Design review of a minibinder against a Mesorhizobium acetyltransferase

The surface this binder covers lies mostly near the N-terminus of the target, an acetyltransferase from Mesorhizobium. It comprises a proline-containing loop, a largely hydrophobic helical stretch and a second helical stretch that mixes aliphatic and polar side chains, with a lysine from further along the chain nearby. All structures and binding outcomes here are computed, and none has been measured.

Target sequence, possibly one domain of the protein: MPFVPRFLQHLAGVNVGAGTKMAIQSVRTARRGHHSIGEDGIINCRFSFDRSAAQITIGRRCFIGKSHLVAAEHIRIGDDVVISWGTTIVDHNSHSLDWKQRANDVADWHQGKKNWSGVGIAPVTIEENVWIGFGVTILKGVTIGKGAVVGAASVVTKDVEPFTVVAGVPAKRVRDLSESTT

Starting binder, 92 residues: GDVDVDKIGEVIGEAVLALGDDPEAVIALMKSKLSPKEMKNALKIAKVAFAKYLDGLEEDDEVTNESFVKFLYKLVKKYKKSGSFEDFLKKQ

The predicted pose of the binder on its target:
């Protein structure tokens, strides 16, 4: 996996901490919008900023495989998070549930416009030390609590409590984890 | 009185090839060889050059300090020869 050299990351205008390695598509897409990436991570995801004010914030020592972060408001990822490949995190519904409101969306896109009326938007938060498996989908408004694990191929539609394992479509609690080790 | 694009390009290339894994060291070396006005221009040139370089890459292409500097030198020659330096900067 080729990473962009450190000074060239700086030239791209990417706000990234020391020691973080970023793949080319991560650099290419992160520079398109408001972002902040902490130190000592490995970042190979693509960034989409679907509204001008959208923000994507990533903490320190994160590993993010070949995945997609899609923001209209804010996706916040804490420190020491592991996100495997093929995962999508999205903080909005993309289109209104009301078919009449979304009926012109494709025509609007042809004109370089997007009608956000009636589109559900709510920030996504991934707290520290979370592990998200491959092929996971995390939907708008979800908070994944500290130390939680999301099983591969799961669709997360609701908050995940700290130190739990969730899995499935929709994801549900599978078991509890120990917060401390003895 | 105009921008010496050859000098600036050479300084950028030398600093990146020698110190490109340390952004602060690259900046320090450039500052040691360039006036403050030249330094402003150098950063603009480097940023524009990298943006153009990056836009021309495919997902699996390798990005190295060497390949960027080769691209930078070609870009500098192209714009110096054509007299399009202001156009180069304006497309920012």
């Amino acid at each position: 996996m080729p990473f962009v050299p450190r000074f060239l990351q700086h030239l791209a205008g990417v706000n990234v901490g020391a020691g973080t390695k970023m793949a080319i598509q991560s650099v290419r897409t992160a520079r398109r919008g408001h972002h902040s990436i902490g130190e000592d991570g490995i970042i190979n995801c693509r960034f989409s900023f679907d509204r001008s004010a959208a923000q994507i914030t990533i903490g320190r020592r994160c590993f993010i495989g070949k995945s997609h972060l899609v923001a209209a408001e804010h996706i916040r990822i804490g420190d020491d998070v592991v996100i495997s490949w093929g995962t999508t995190i999205v903080d909005h519904n993309s289109h209104s549930l009301d078919w009449k409101q979304r009926a012109n969306d494709v025509a609007d896109w042809h004109q370089g416009k997007k009608n956000w009326s009636g589109v559900g938007i709510a920030p996504v938060t991934i707290e520290e030390n979370v592990w998200i498996g491959f092929g996971v989908t995390i939907l708008k408004g979800v908070t994944i609590g500290k130390g939680a694990v999301v099983g591969a191929a799961s669709v997360v539609t609701k908050d995940v409590e700290p130190f739990t394992v969730v899995a499935g479509v929709p994801a549900k609690r599978v078991r509890d984890l120990s917060e401390s080790t003895t | 009185g105009d921008v010496d694009v050859d000098k600036i390009g050479e300084v950028i290339g030398e600093a990146v090839l020698a110190l490109g894994d340390d952004p602060e060291a690259v900046i320090a070396l450039m500052k040691s060889k360039l006036s403050p006005k030249e330094m402003k221009n150098a950063l603009k040139i480097a940023k524009v050059a990298f943006a153009k370089y990056l836009d021309g890459l495919e997902e699996d292409d390798e990005v190295t300090n060497e390949s960027f500097v080769k691209f930078l030198y070609k870009l500098v020659k192209k714009y110096k020869k054509s007299g399009s330096f202001e156009d180069f900067l304006k497309k920012q």

At the start, binder V16, P23, V26 and I27 gather around target F7, whose backbone hydrogen-bonds to that of binder G20. Binder A46, F50 and F68 cover target L11, with the two phenylalanines also reaching target L8. Binder L54 and L57 lie against target I24 and make backbone hydrogen bonds to target R28. In the loop that follows, binder E59 forms a salt bridge with target K66, and binder V63 touches target V4, P5 and I24.

All mutations are in the binder. Each mutant is built on and compared with the parent, meaning the best design up to that point.

1. With E59R, E62Y and F68Y together, the complex is predicted to form about as readily as the parent's. Reversing the charge at loop position 59 removes the salt bridge to target K66 and the contact with target Q25. Nearby, Y62 rests against target P2, which the glutamate only grazed, while binder V63 loses target V4 and P5. In helix 4, Y68 covers target L8 and L11 as the phenylalanine did, consistent with both having an aromatic ring. Gains and losses may cancel, so no mutation can be judged alone. The parent is kept.

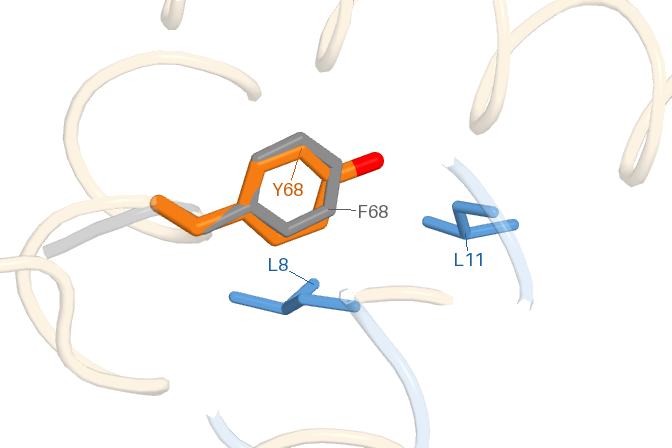
F68Y beside target L8 and L11, with the old side chain in gray, the new one in orange and target residues in blue. Only one of the repeated predictions is pictured each time, with dashes for its possible hydrogen bonds; the text goes by what most predictions agree on, which may be fewer bonds.

2. Benchmarked against the parent, the F50K mutant ranks far lower for predicted binding. In the parent, F50 projects from helix 3 onto target L8, L11 and A12, and the mutant cannot be placed reliably on the target at all. The likely cause is that lysine removes a broad nonpolar ring and brings a charge to a patch that offers it no partner. F50 stays.

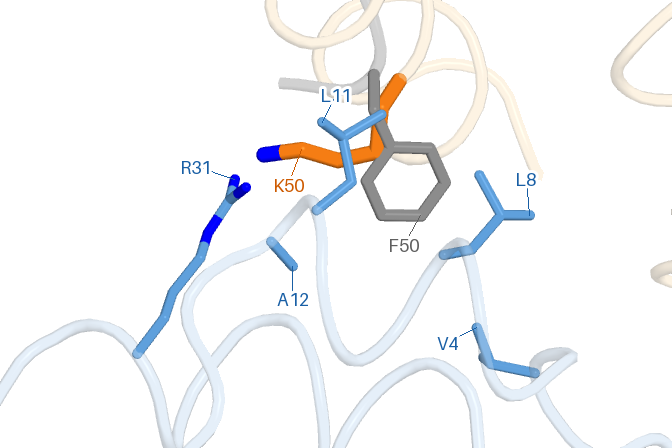
F50K with target V4, L8, L11, A12 and R31.

3. The D21E mutant is expected to bind about as tightly as the parent. D21, in the loop between helices 1 and 2, only brushes target P5 and R6. Glutamate keeps the charge and adds a methylene, and it settles against P5. This extra contact at the rim appears to be worth little, and the mutation is not kept.

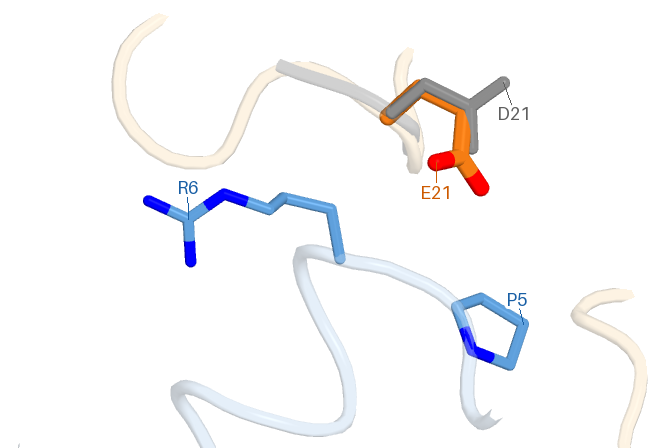
D21E with target P5 and R6.

4. Per the model, K52I moves binding upward. Neither lysine nor isoleucine at this helix 3 position makes a lasting contact with the target, and the only change elsewhere is that binder V63 loses target V4. The contacts therefore do not explain the gain. One possibility is that a nonpolar side chain helps seat the helix that presents F50 and L54. K52I is carried forward in the new parent.

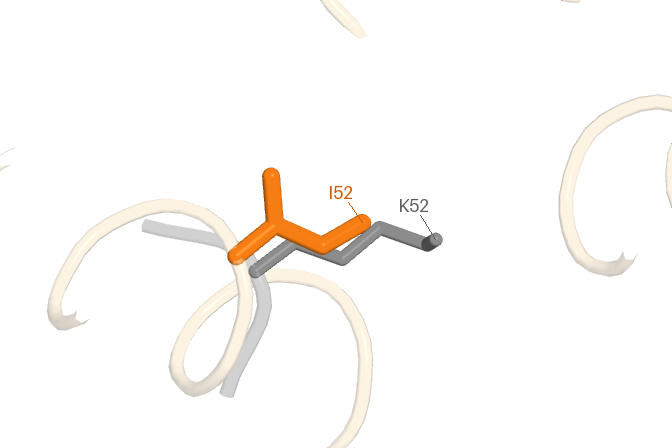
K52I, with no target residue near enough to show.

5. The model suggests that N41D, S82D and D87K together leave recognition of the target essentially unchanged. These positions lie in helices 3, 4 and 5 respectively, and none engages the target before or after mutation. Rearranging charges away from the interface seems to matter little in this combination. The parent stands.

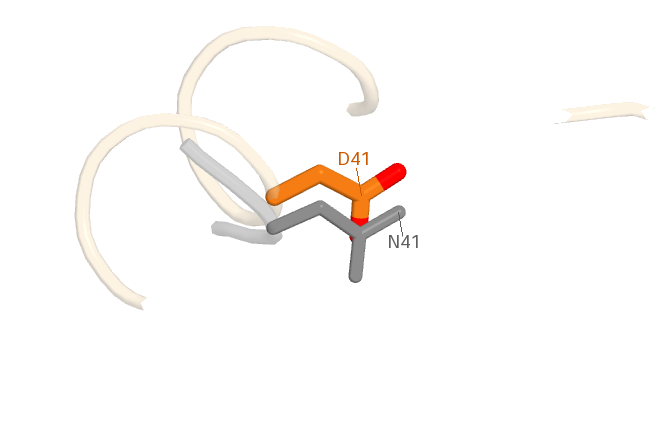
N41D, with no target residue within drawing range.

6. Under A51V, L54Y and D61L, interaction with the target is predicted to be strongly disfavoured. No dependable bound arrangement emerges, so only the old contacts can be read. In helix 3, binder A51 skims target R31, and binder L54 both leans on target R28 and makes a backbone hydrogen bond to it. Loop residue D61 has glancing contact with target P2 and I24. Added bulk at 51 and 54 could crowd the target's second helical stretch, but the mutations are not separated and the lost charge at 61 could contribute too. All are discarded.

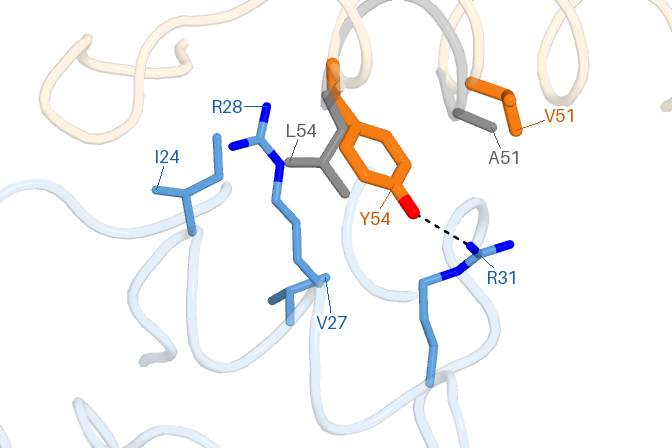
L54Y and A51V with target I24, V27, R28 and R31.

7. If the binder takes G56E, F71Y and D87K, the complex is predicted to form more readily. None of these positions, in helices 3, 4 and 5 respectively, holds a contact with the target in either design. Elsewhere, binder F50 now reaches target V4 and binder L54 reaches target V27, which suggests an indirect effect on how helix 3 sits. Glutamate favours a helix more than glycine does, and tyrosine keeps the ring at 71 while adding a hydroxyl. D87K also appears in the neutral mutant 5, but no mutant isolates any of them, so the credit belongs to the set. All three pass into the new parent.

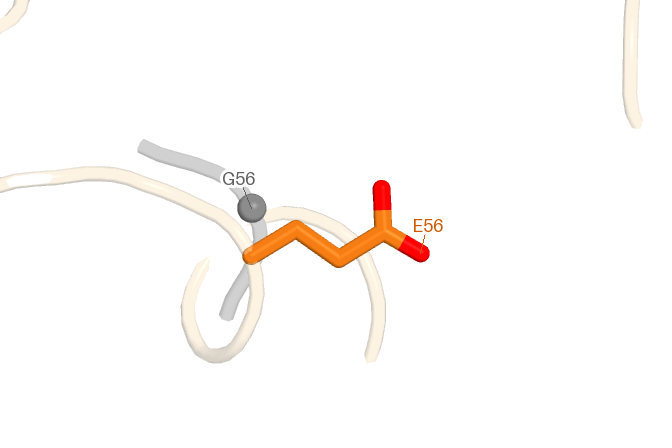
G56E, shown without target residues because none is close by.

8. Set against the parent, the F68T mutant ranks far lower in modelled binding. F68 covers target L8 and L11, whereas the short, polar threonine makes only faint contact with L8. The surroundings rearrange as well: binder A46 loses target L11, binder F50 exchanges target V4 and A12 for F7, and binder Y53 meets target L8. Since tyrosine preserves the leucine contacts in mutant 1, the inference is that this position needs a large ring to fill the space over them. F68 is retained.

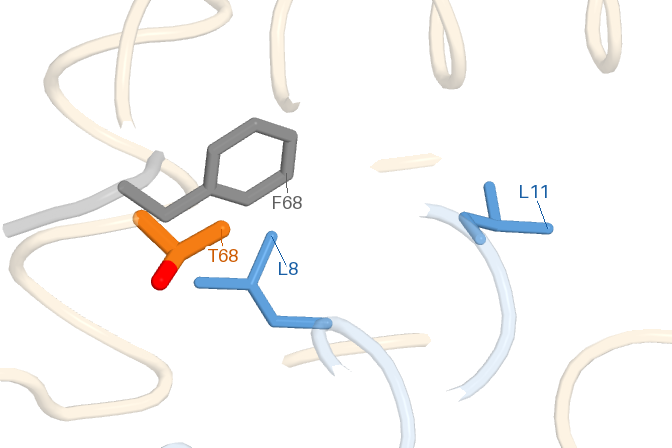
F68T with target L8 and L11.

9. The V26F mutant is predicted to bind less tightly than the parent. Phenylalanine at this helix 2 position still touches target F7, as valine does. However, binder G20 loses its backbone hydrogen bond with F7, and binder P23 loses both target R6 and F7. The larger side chain probably takes up room that F7 needs to nestle against the binder. The mutation is dropped.

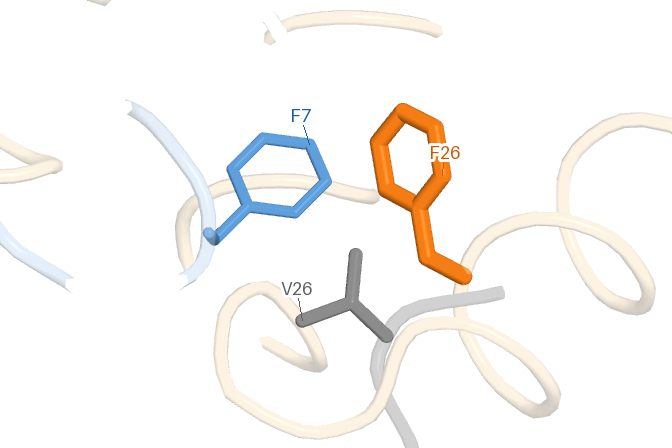
V26F with target F7.

10. In the model, V26T moves binding neither clearly up nor down. Threonine has nearly the size and branched shape of valine, and it keeps the contact with target F7. The only loss is between binder L54 and target V27. Read alongside V26F, this suggests that compact shape matters more at 26 than strictly nonpolar character. The parent keeps its valine.

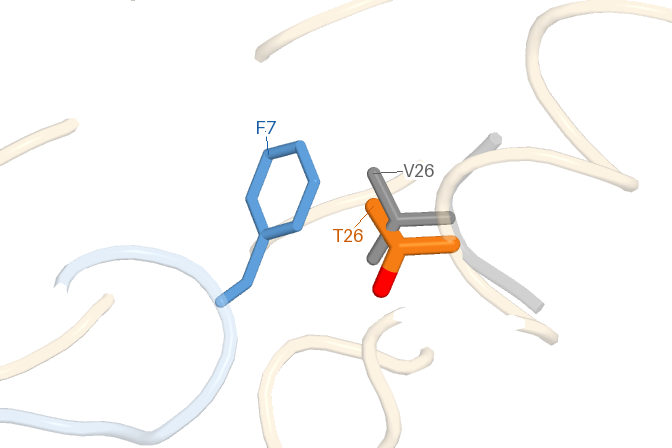
V26T with target F7.

11. The model suggests that E59F hinders recognition of the target. Phenylalanine lies against target Q25 and K66 but cannot replace the glutamate's salt bridge, and binder L54 loses its packing with target V27 and R28. The salt bridge may be only part of the reason, since mutant 1 gives it up at no net cost, albeit alongside other mutations. A hydrophobic ring may also suit this polar site poorly and unsettle the neighbouring end of helix 3. E59 stays.

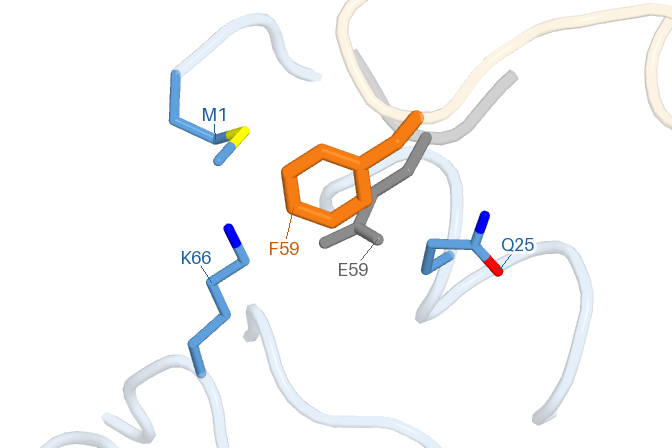
E59F with target M1, Q25 and K66.

12. With K40A, F50K and N65V, the interaction is expected to be heavily disfavoured. The model finds no credible placement for this mutant. In the parent, binder K40 in helix 3 has no regular contact with the target, and binder N65 in helix 4 only grazes target P5 and L8. Binder F50, by contrast, spans target V4, L8, L11 and A12. F50K alone has a similar effect in mutant 2, so it is probably sufficient here, and little can be learned about the other two. The parent is unchanged.

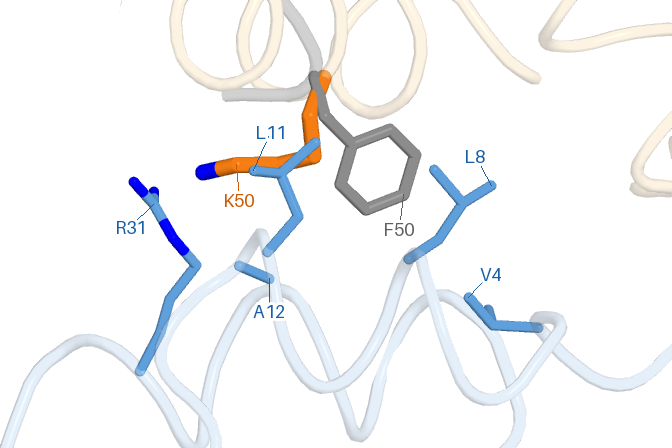
F50K with target V4, L8, L11, A12 and R31.

13. If the binder takes D60V, the complex is predicted to form less readily. This loop position is marginal in both designs: aspartate brushes target P2, and valine brushes target I24 and R28. The larger change is next door, where binder E59 loses both target Q25 and its salt bridge with target K66. Binder L54 also trades target V27 for I24. Aspartate often stabilizes turns, so a branched, nonpolar replacement may reshape the loop and displace its neighbours. D60 is kept.

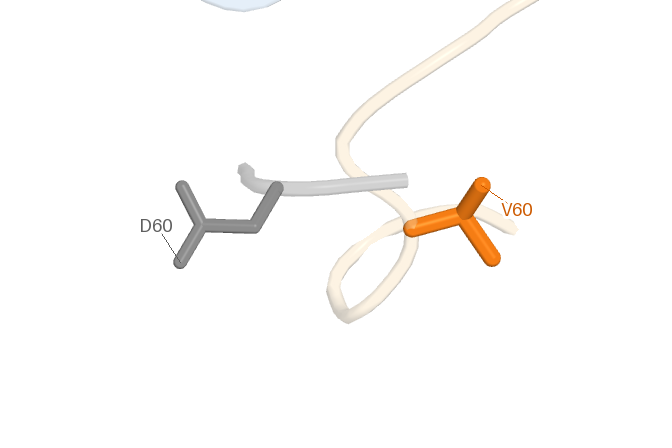
D60V, with the old binder superimposed on the new pose and no target residue near enough to draw.

14. Compared with the parent, the L57F mutant ranks far lower for predicted binding. At this loop position just after helix 3, phenylalanine keeps the leucine's contact with target I24 and its backbone hydrogen bond to target R28. Binder L54 even gains target I24. The contacts do not account for so large a drop, although a rigid ring may fit this space less comfortably than leucine. The mutation is not taken forward.

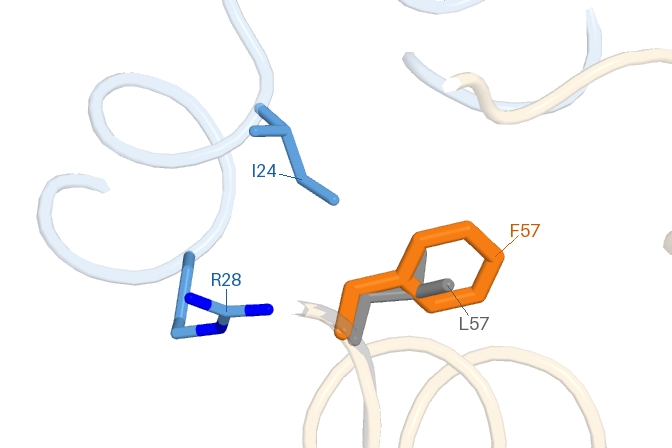
L57F with target I24 and R28.

15. The E58D mutant is modelled to bind about as tightly as the parent. Both acidic side chains make only passing contact with target I24 and R28 from the loop. Binder E59 loses target Q25 but keeps its salt bridge. Side-chain length at 58 thus seems unimportant when the charge is preserved, and the Q25 contact looks dispensable. The parent remains.

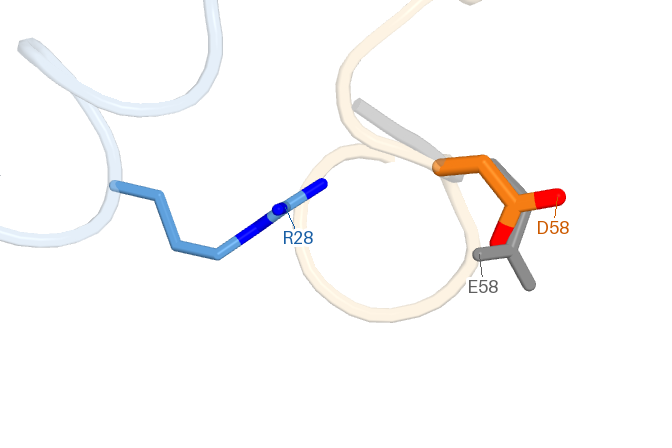
E58D with target R28.

16. Per the model, A18E, Y53M and Q92N together leave binding about where it is. The positions lie in helix 1, helix 3 and the C-terminal tail respectively, and none has a persistent target contact in either design. Binder L54 loses its packing against target R28 while keeping the backbone hydrogen bond, with no evident penalty. These mutations are not adopted.

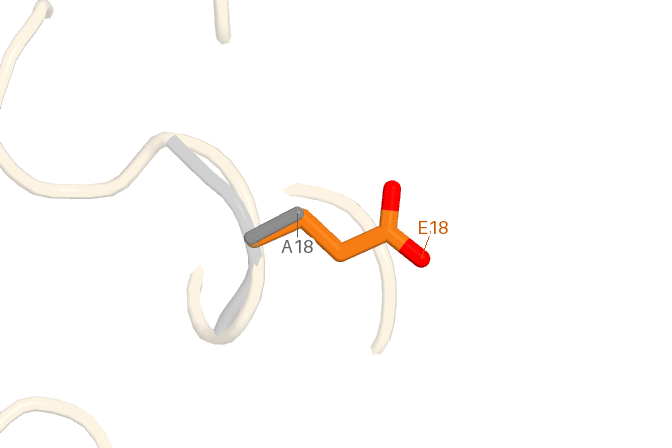
A18E, with no target residue close enough to appear.

The best design overall is mutant 7, which differs from the start by K52I, G56E, F71Y and D87K. Its predicted binding is far better than that of the starting design, and its interface is modelled with confidence.

Final binder: GDVDVDKIGEVIGEAVLALGDDPEAVIALMKSKLSPKEMKNALKIAKVAFAIYLDELEEDDEVTNESFVKYLYKLVKKYKKSGSFEKFLKKQ

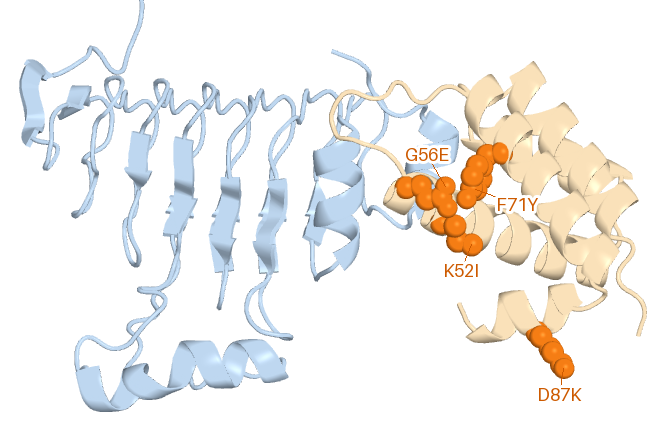
The whole final complex, with the target in pale blue, the binder in pale orange and the side chains that differ from the start as orange spheres.

For this target, the predictions favor aromatic cover of the hydrophobic patch around target L8 and L11. Binder F50 and F68 provide it, flanked by binder A46 and K47 at target L11. Lysine at 50 and threonine at 68 are the substitutions to avoid, while tyrosine at 68 appears tolerable, though it is seen only in combination. Around target F7, the model favors a compact residue at binder position 26, valine or threonine, which leaves binder P23 and the G20 backbone hydrogen bond in place.

Along target I24, V27 and R28, the predictions favor keeping binder L54 and L57, with their backbone hydrogen bonds to R28. Phenylalanine at 57 is strongly disfavoured, and tyrosine at 54 is suspect but not tried alone. In the adjoining binder loop, E59 facing target K66 and D60 beside it are preferred to the hydrophobic replacements tried. The predicted gains all come from positions without steady contacts of their own, so the model favors preserving the contact residues and varying the helices that support them.